Client: What surface does this minibinder cover on its target, a Steitzviridae coat protein?

The target sequence is: MLADPITIAANAPTPSLVFKVVKADGYGSERRDAGGIYSLVITHEDGKGKTANRHYVKISETKDAVNPYTGGTSKQTATVSLSVSRPAFGWTTANIVDLIEALMDTLNDAEFTPSNLVQFQS

The starting binder is: SVEAFIELAVRALRILVQLEEIMRELVGGSGPFTLDVSLDVSDDDGELSASLDETFTFDADASAEQNRARARRQFRRGIRRYLRQLRRILRRH

The two are predicted to dock like this:
Amino acid sequence: MLADPITIAANAPTPSLVFKVVKADGYGSERRDAGGIYSLVITHEDGKGKTANRHYVKISETKDAVNPYTGGTSKQTATVSLSVSRPAFGWTTANIVDLIEALMDTLNDAEFTPSNLVQFQS
Amino acid sequence: SVEAFIELAVRALRILVQLEEIMRELVGGSGPFTLDVSLDVSDDDGELSASLDETFTFDADASAEQNRARARRQFRRGIRRYLRQLRRILRRH
Repeated sequence: MLADPITIAANAPTPSLVFKVVKADGYGSERRDAGGIYSLVITHEDGKGKTANRHYVKISETKDAVNPYTGGTSKQTATVSLSVSRPAFGWTTANIVDLIEALMDTLNDAEFTPSNLVQFQS
Repeated sequence: SVEAFIELAVRALRILVQLEEIMRELVGGSGPFTLDVSLDVSDDDGELSASLDETFTFDADASAEQNRARARRQFRRGIRRYLRQLRRILRRH
């Protein structure tokens, strides 16, 4: 199914991500990068006897931030996930790829370009 | 610390592009379905946080173009709300 490792191309400012399997079974997997900063969780739920299939993918990034006044650290965590739920049977001709591409097209619109997003950085 | 938080939040928004690559390999099919997009950024003490949560249900009775346009409008509004949260954090310092 999915490779080990999974290598995902860079998308600035996000670097290329290489995820090695640390746990897997018939229902999903957990992967981590070599540095332990990123994790990838993939879960599948088959609709055997149920009305829906579910596919779930999540990437988490945890970053330590140092408090310049105390020298102490705190952790900041970002979690990004996509989930698709659909009937086990009775599929129609809707294209999930088109929907995901609409999200990506939105993120790449001029309003949300890297230059406009950088305006939020200090 | 606010600067690091904002950098993480901007990076998280772009990670959605990388998640798309993976989800495309997982699903491959079509049909009436719900797509959930979730993005959450926070620090340990909860003083800084921002989130984006959008759920879109594909309408099998609408054309592919109509579903795409509706999803795009919804995602644009969600992303704008997320960016407003980041702007408020920057103003507070």

Consultant: It covers a largely hydrophobic face between the target's sheet and helices. Binder helix 1 lies across target V57, I59, V80 and L82, a binder strand pairs with target K75 to S85, and helix 2 meets target L103, T106 and F112. All structures and binding outcomes here are predictions, with no measurements behind them.

Client: The first round changes binder L to A at position 19 and F to L at 75. L19 touches target V57 to I59 and V80 to L82; F75 touches L103 and T106. Does this weaken binding?

Consultant: No, it is predicted to strengthen it, and this becomes the incumbent, our best design so far. A19 keeps target I59 and L82, and L75 keeps L103. Smaller side chains may let the helices settle better, though neither mutation is isolated.

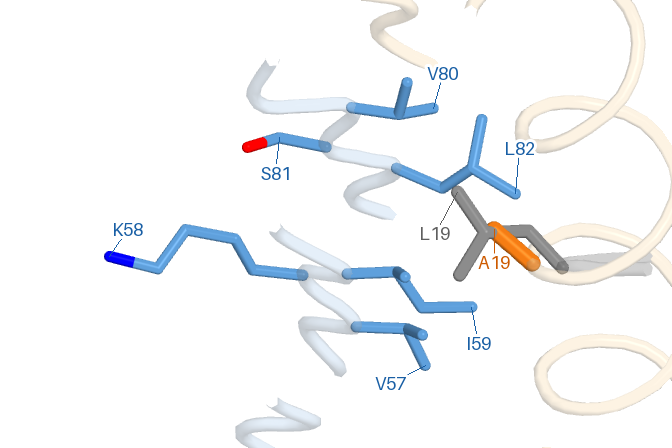
L to A at 19 beside target V57, I59, V80 and L82, with the old side chain gray, the new orange and target residues blue. Only one of the repeated predictions is pictured each time, with dashes for its possible hydrogen bonds; the discussion ignores those that don't recur across predictions.

Client: Could L to V at 8 with R to E at 24 boost binding? In helix 1, L8 rests on target E61 and Q76 to A78, and R24 on I100.

Consultant: No, predicted binding falls sharply, and no reliable complex emerges. Valine may be too short, or glutamate may repel target E101.

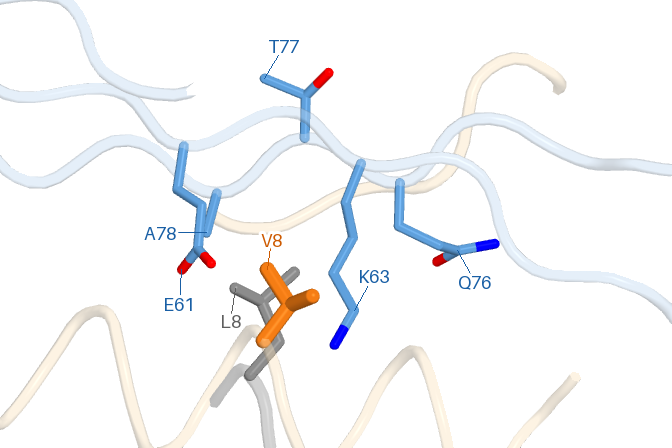
L to V at 8 near target E61, Q76, T77 and A78.

Client: Is I to L at 15 with I to V at 79 a gain or a loss? I15 contacts target T14, I59 and V80; I79, in helix 2, contacts F112.

Consultant: A wash in the model, so the incumbent stays. L15 trades target I59 for Y38, and V79 trades F112 for T106. Similar aliphatic side chains seem tolerated.

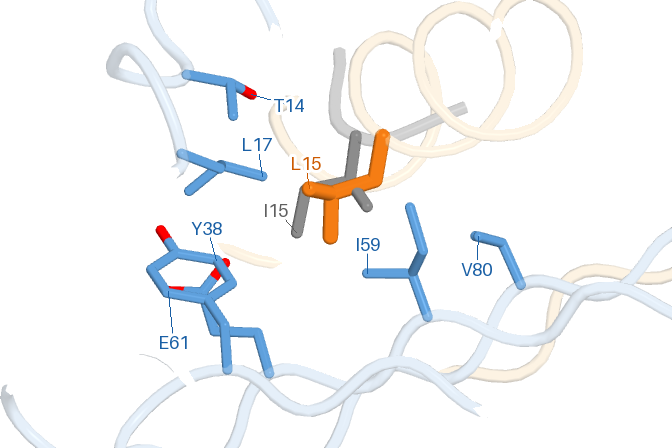
I to L at 15 among target T14, Y38, I59 and V80.

Client: State how F to V at 5 with F to L at 58 alters the interaction. F5 lies against target Q76, also making a backbone hydrogen bond; F58, on the second strand, touches L99.

Consultant: The predicted interaction is greatly diminished, with no dependable pose. Either ring may support the interface or the binder's own fold.

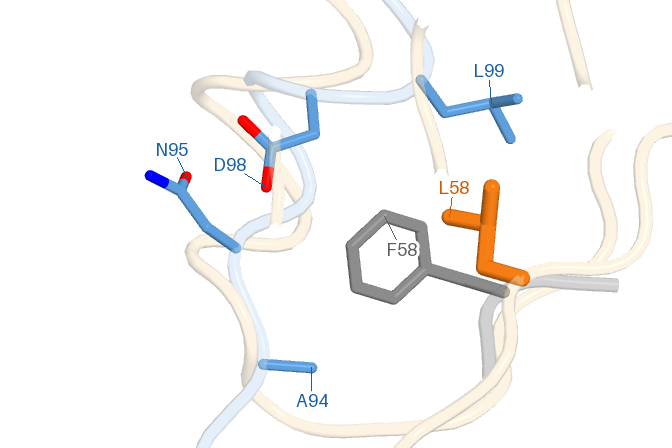
F to L at 58, overlaid on the incumbent's pose, near target A94 and L99.

Client: What's the verdict on R to S at 14 with L to F at 83? R14 touches target N11 and P114 and hydrogen-bonds to the L107 backbone; L83 touches F112 and L117.

Consultant: Neutral: predicted binding is unchanged, and neither is kept. S14 hydrogen-bonds with target N11 and A12, perhaps replacing what arginine offered, while F83 retains leucine's partners.

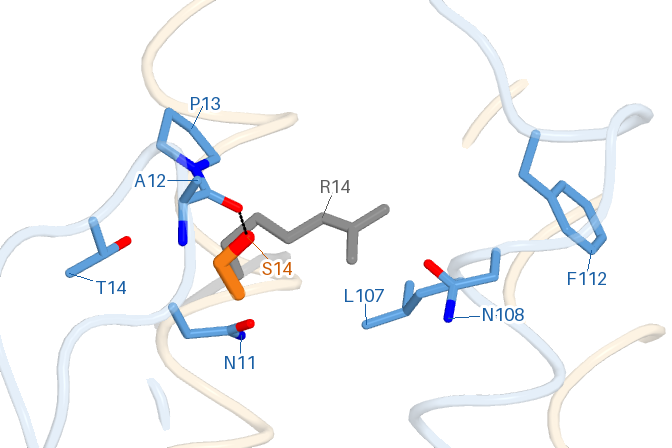
R to S at 14 beside target N11, A12 and L107.

Client: Does L to M at 16 with R to N at 68 weaken binding? L16 sits against target V80, L82 and L103. R68, in helix 2, touches E101 and A102 and forms a salt bridge with D105.

Consultant: Yes, severely in the prediction, which finds no convincing complex. Asparagine cannot make that salt bridge, but flexible methionine may also fit poorly.

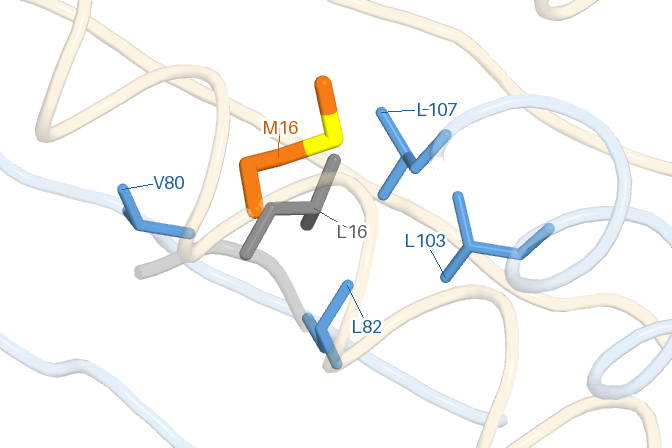
L to M at 16, overlaid on the incumbent's pose, among target V80, L82 and L103.

Client: Could A to L at 4 with R to M at 68 boost binding? A4 only grazes target Q76, and R68 has those same partners.

Consultant: No, predicted binding drops steeply, without a reliable pose. Both replacements of R68 remove its positive charge near an acidic patch, a plausible shared cause, though each has a companion mutation.

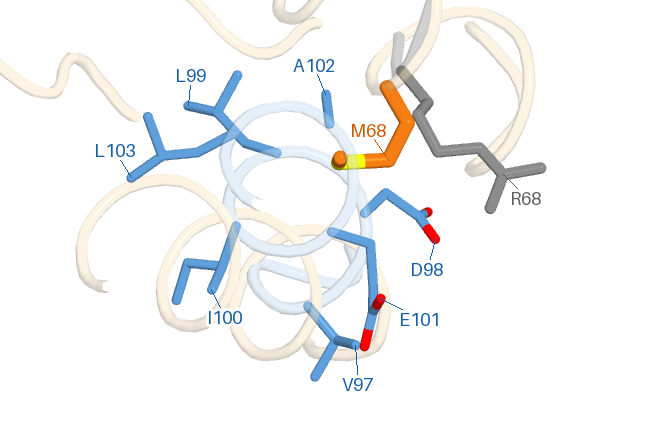
R to M at 68, overlaid on the incumbent's pose, near target E101 and A102.

Client: Is E to K at 20 with L back to F at 75 a gain or a loss? E20 touches target L82 and I100; L75 touches L103.

Consultant: Neither, by prediction, so the incumbent stands. K20 forms a salt bridge with target E101, and F75 adds T106 and L107. Extra contacts need not bring an advantage.

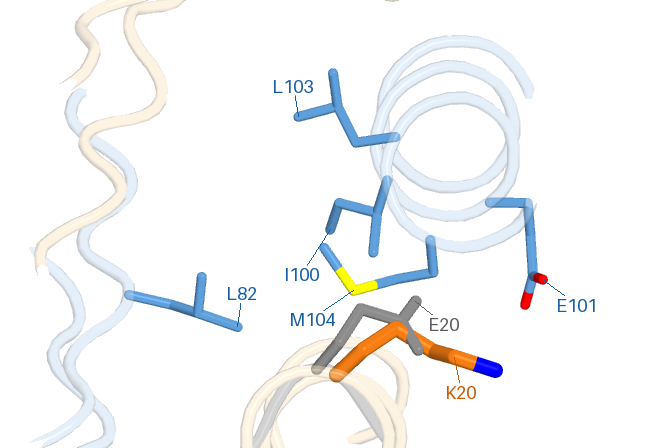
E to K at 20 near target I100, E101 and M104.

Client: State how L to Y at 8 with G to F at 31 alters the interaction. L8 rests on target E61 and Q76 to A78; loop residue G31 pairs its backbone with T92.

Consultant: It is greatly diminished in the model, leaving no trustworthy pose. Position 8 may need leucine's size and shape, or the loop may need glycine's flexibility.

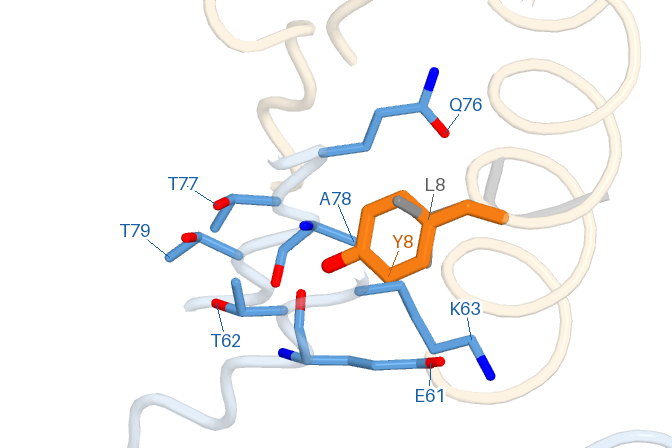
L to Y at 8, overlaid on the incumbent's pose, near target E61, Q76 and A78.

Client: What's the verdict on R to S at 14 with E to L at 20? R14 meets target N11, L107 and P114; E20 meets L82 and I100.

Consultant: Favourable: predicted binding improves, and both join the incumbent. S14 hydrogen-bonds with target N11 and T14, while L20 reaches L82, I100, L103 and M104. That hydrophobic patch probably suits leucine better than either charged residue. Serine's earlier neutral round points toward L20, without isolating it.

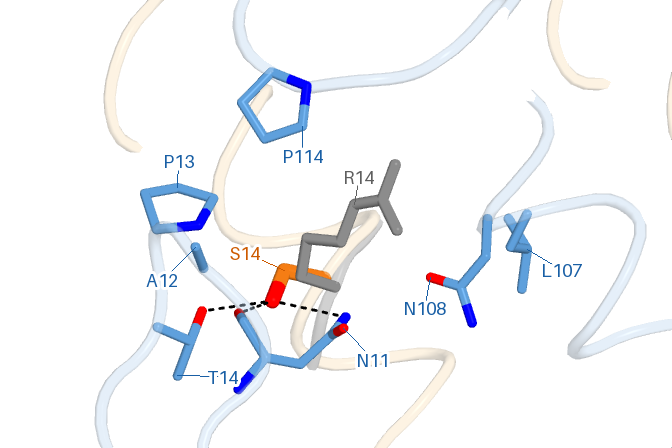
R to S at 14 beside target N11, A12 and T14.

Client: Does I to M at 22 with E to R at 25 weaken binding? In helix 1, I22 touches target I8, L40 and V57; E25 has no lasting partner.

Consultant: No, it is predicted to strengthen it, and both carry forward. M22 adds target I6 and I42, and R25 hydrogen-bonds to the T7 backbone. Greater reach could help at either position.

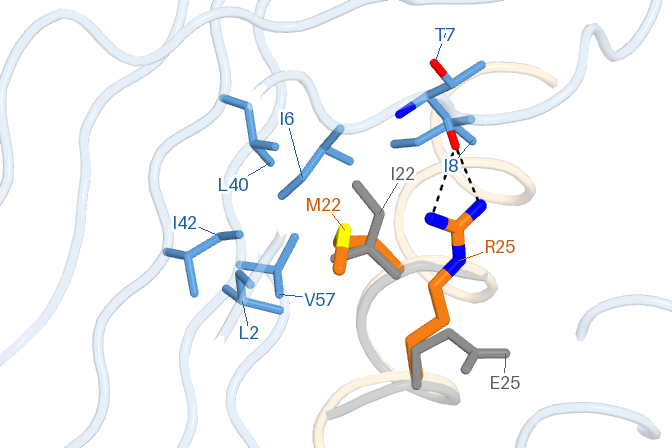
I to M at 22 and E to R at 25 near target I6, T7, I8 and I42.

Client: Could L to V at 20 with G to L at 31 boost binding? L20 contacts target L82, I100, L103 and M104; G31 now pairs its backbone with A94.

Consultant: No, predicted binding is far weaker, with no credible pose. Valine may underfill the patch, but both G31 replacements accompany large losses, suggesting that this loop needs glycine.

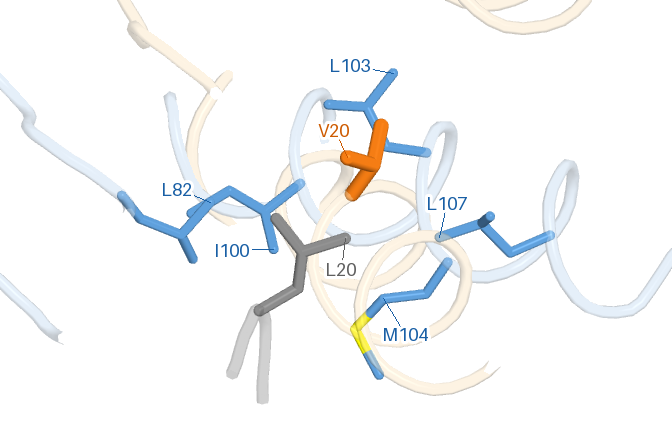
L to V at 20, overlaid on the incumbent's pose, among target L82, I100, L103 and M104.

Client: Is E to A at 3 with L to K at 90 a gain or a loss? E3 brushes target Q121; L90 leans on F120.

Consultant: A predicted wash, and neither is kept. A3 has no steady partner, and K90 only skims target V118 and F120. These peripheral positions seem to contribute little.

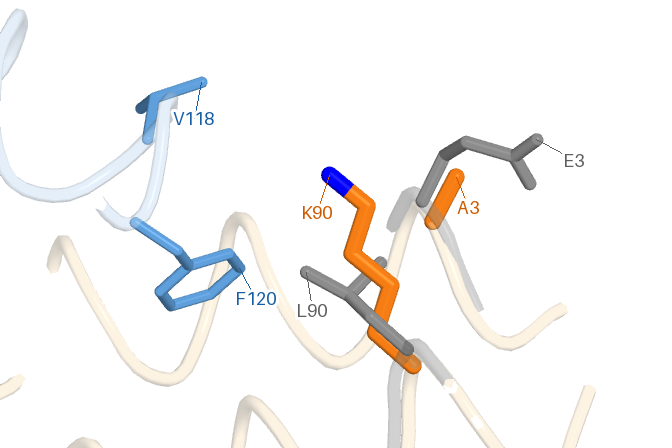
L to K at 90 and E to A at 3, with target V118 and F120.

Client: State how M to F at 22 with D to Q at 43 alters the interaction. M22 contacts target I6, I8, L40, I42 and V57; D43, on the first strand, grazes K75 and Q76.

Consultant: The predicted interaction is unaltered, so the incumbent stays. F22 keeps the same partners, suggesting room for a ring. Q43 hydrogen-bonds to target Q76, but binder S1 and F5 lose their hold there, perhaps offsetting it.

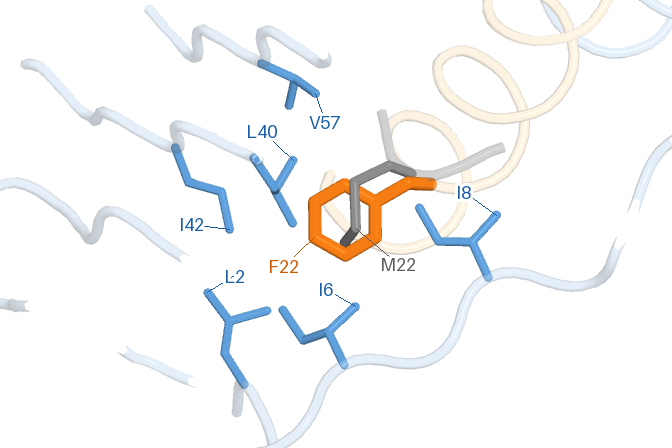
M to F at 22 among target I6, I8, L40, I42 and V57.

Client: What's the verdict on L to F at 35 with A to N at 60? Strand residue L35 touches target V84; loop residue A60 brushes T92.

Consultant: Neutral in the model, and neither is adopted. F35 adds target L82, I96, L99 and I100, and N60 rests on T92. These contacts don't explain the lack of gain.

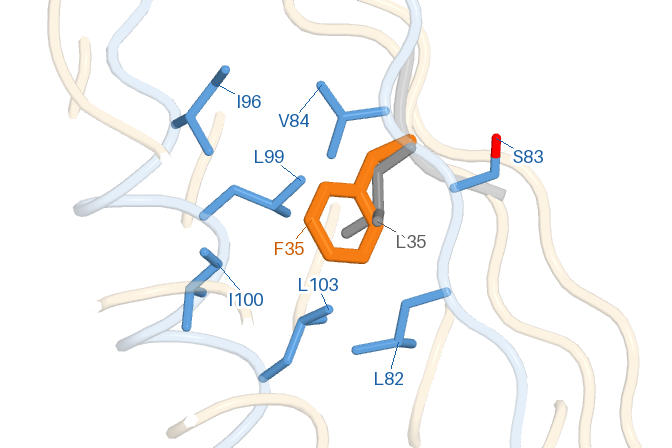
L to F at 35 among target L82, V84, I96, L99 and I100.

Client: Does F to Y at 56 with I to V at 79 weaken binding? F56 touches target L103; I79 touches L107 and F112.

Consultant: No, predicted binding looks unaffected, and the incumbent stays. Y56 adds target L99, while V79 keeps only F112. Both conservative changes seem tolerated.

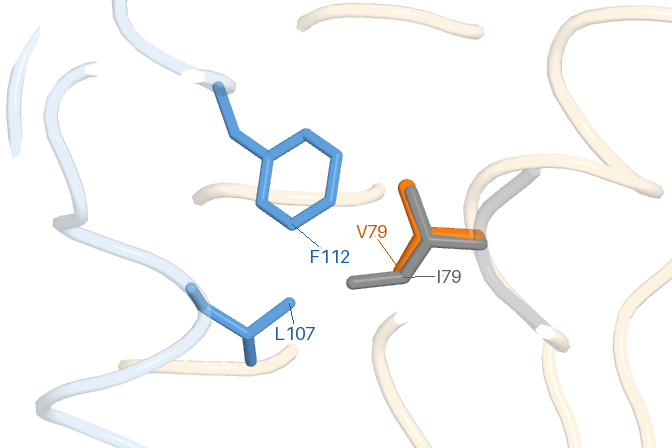
I to V at 79 beside target L107 and F112.

Client: Which design comes out best overall?

Consultant: The one from round eleven, carrying S14, A19, L20, M22, R25 and L75. Its modelled interface is confident, and it is predicted to bind far better than the start.

Its sequence is: SVEAFIELAVRALSILVQALEMMRRLVGGSGPFTLDVSLDVSDDDGELSASLDETFTFDADASAEQNRARARRQLRRGIRRYLRQLRRILRRH

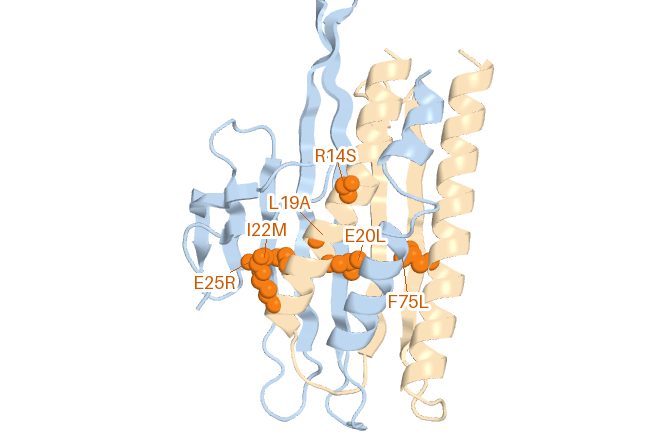
The final complex, target pale blue and binder pale orange, with side chains that differ from the start as orange spheres.

Client: What does this target want from a binder?

Consultant: The predictions favour a binder strand, T34 to D44, paired with the target's sheet edge, beside a hydrophobic helix face. On that helix they favour a small residue at 19 against target I59 and L82, leucine at 20 against I100 and M104, and methionine or phenylalanine at 22 against I6, I8 and I42. Binder S14 and R25 supply flanking hydrogen bonds, while hydrophobic positions 75, 79 and 83 cover target L103, L107 and F112.

They favour keeping binder L8, G31 and R68, each replaced only in rounds with large predicted losses, and more tentatively F5, L16, R24 and F58. Because mutations come in pairs, these assignments remain inferences. Avoid charge at 20, bulk at 31, and adding side-chain size merely to collect contacts.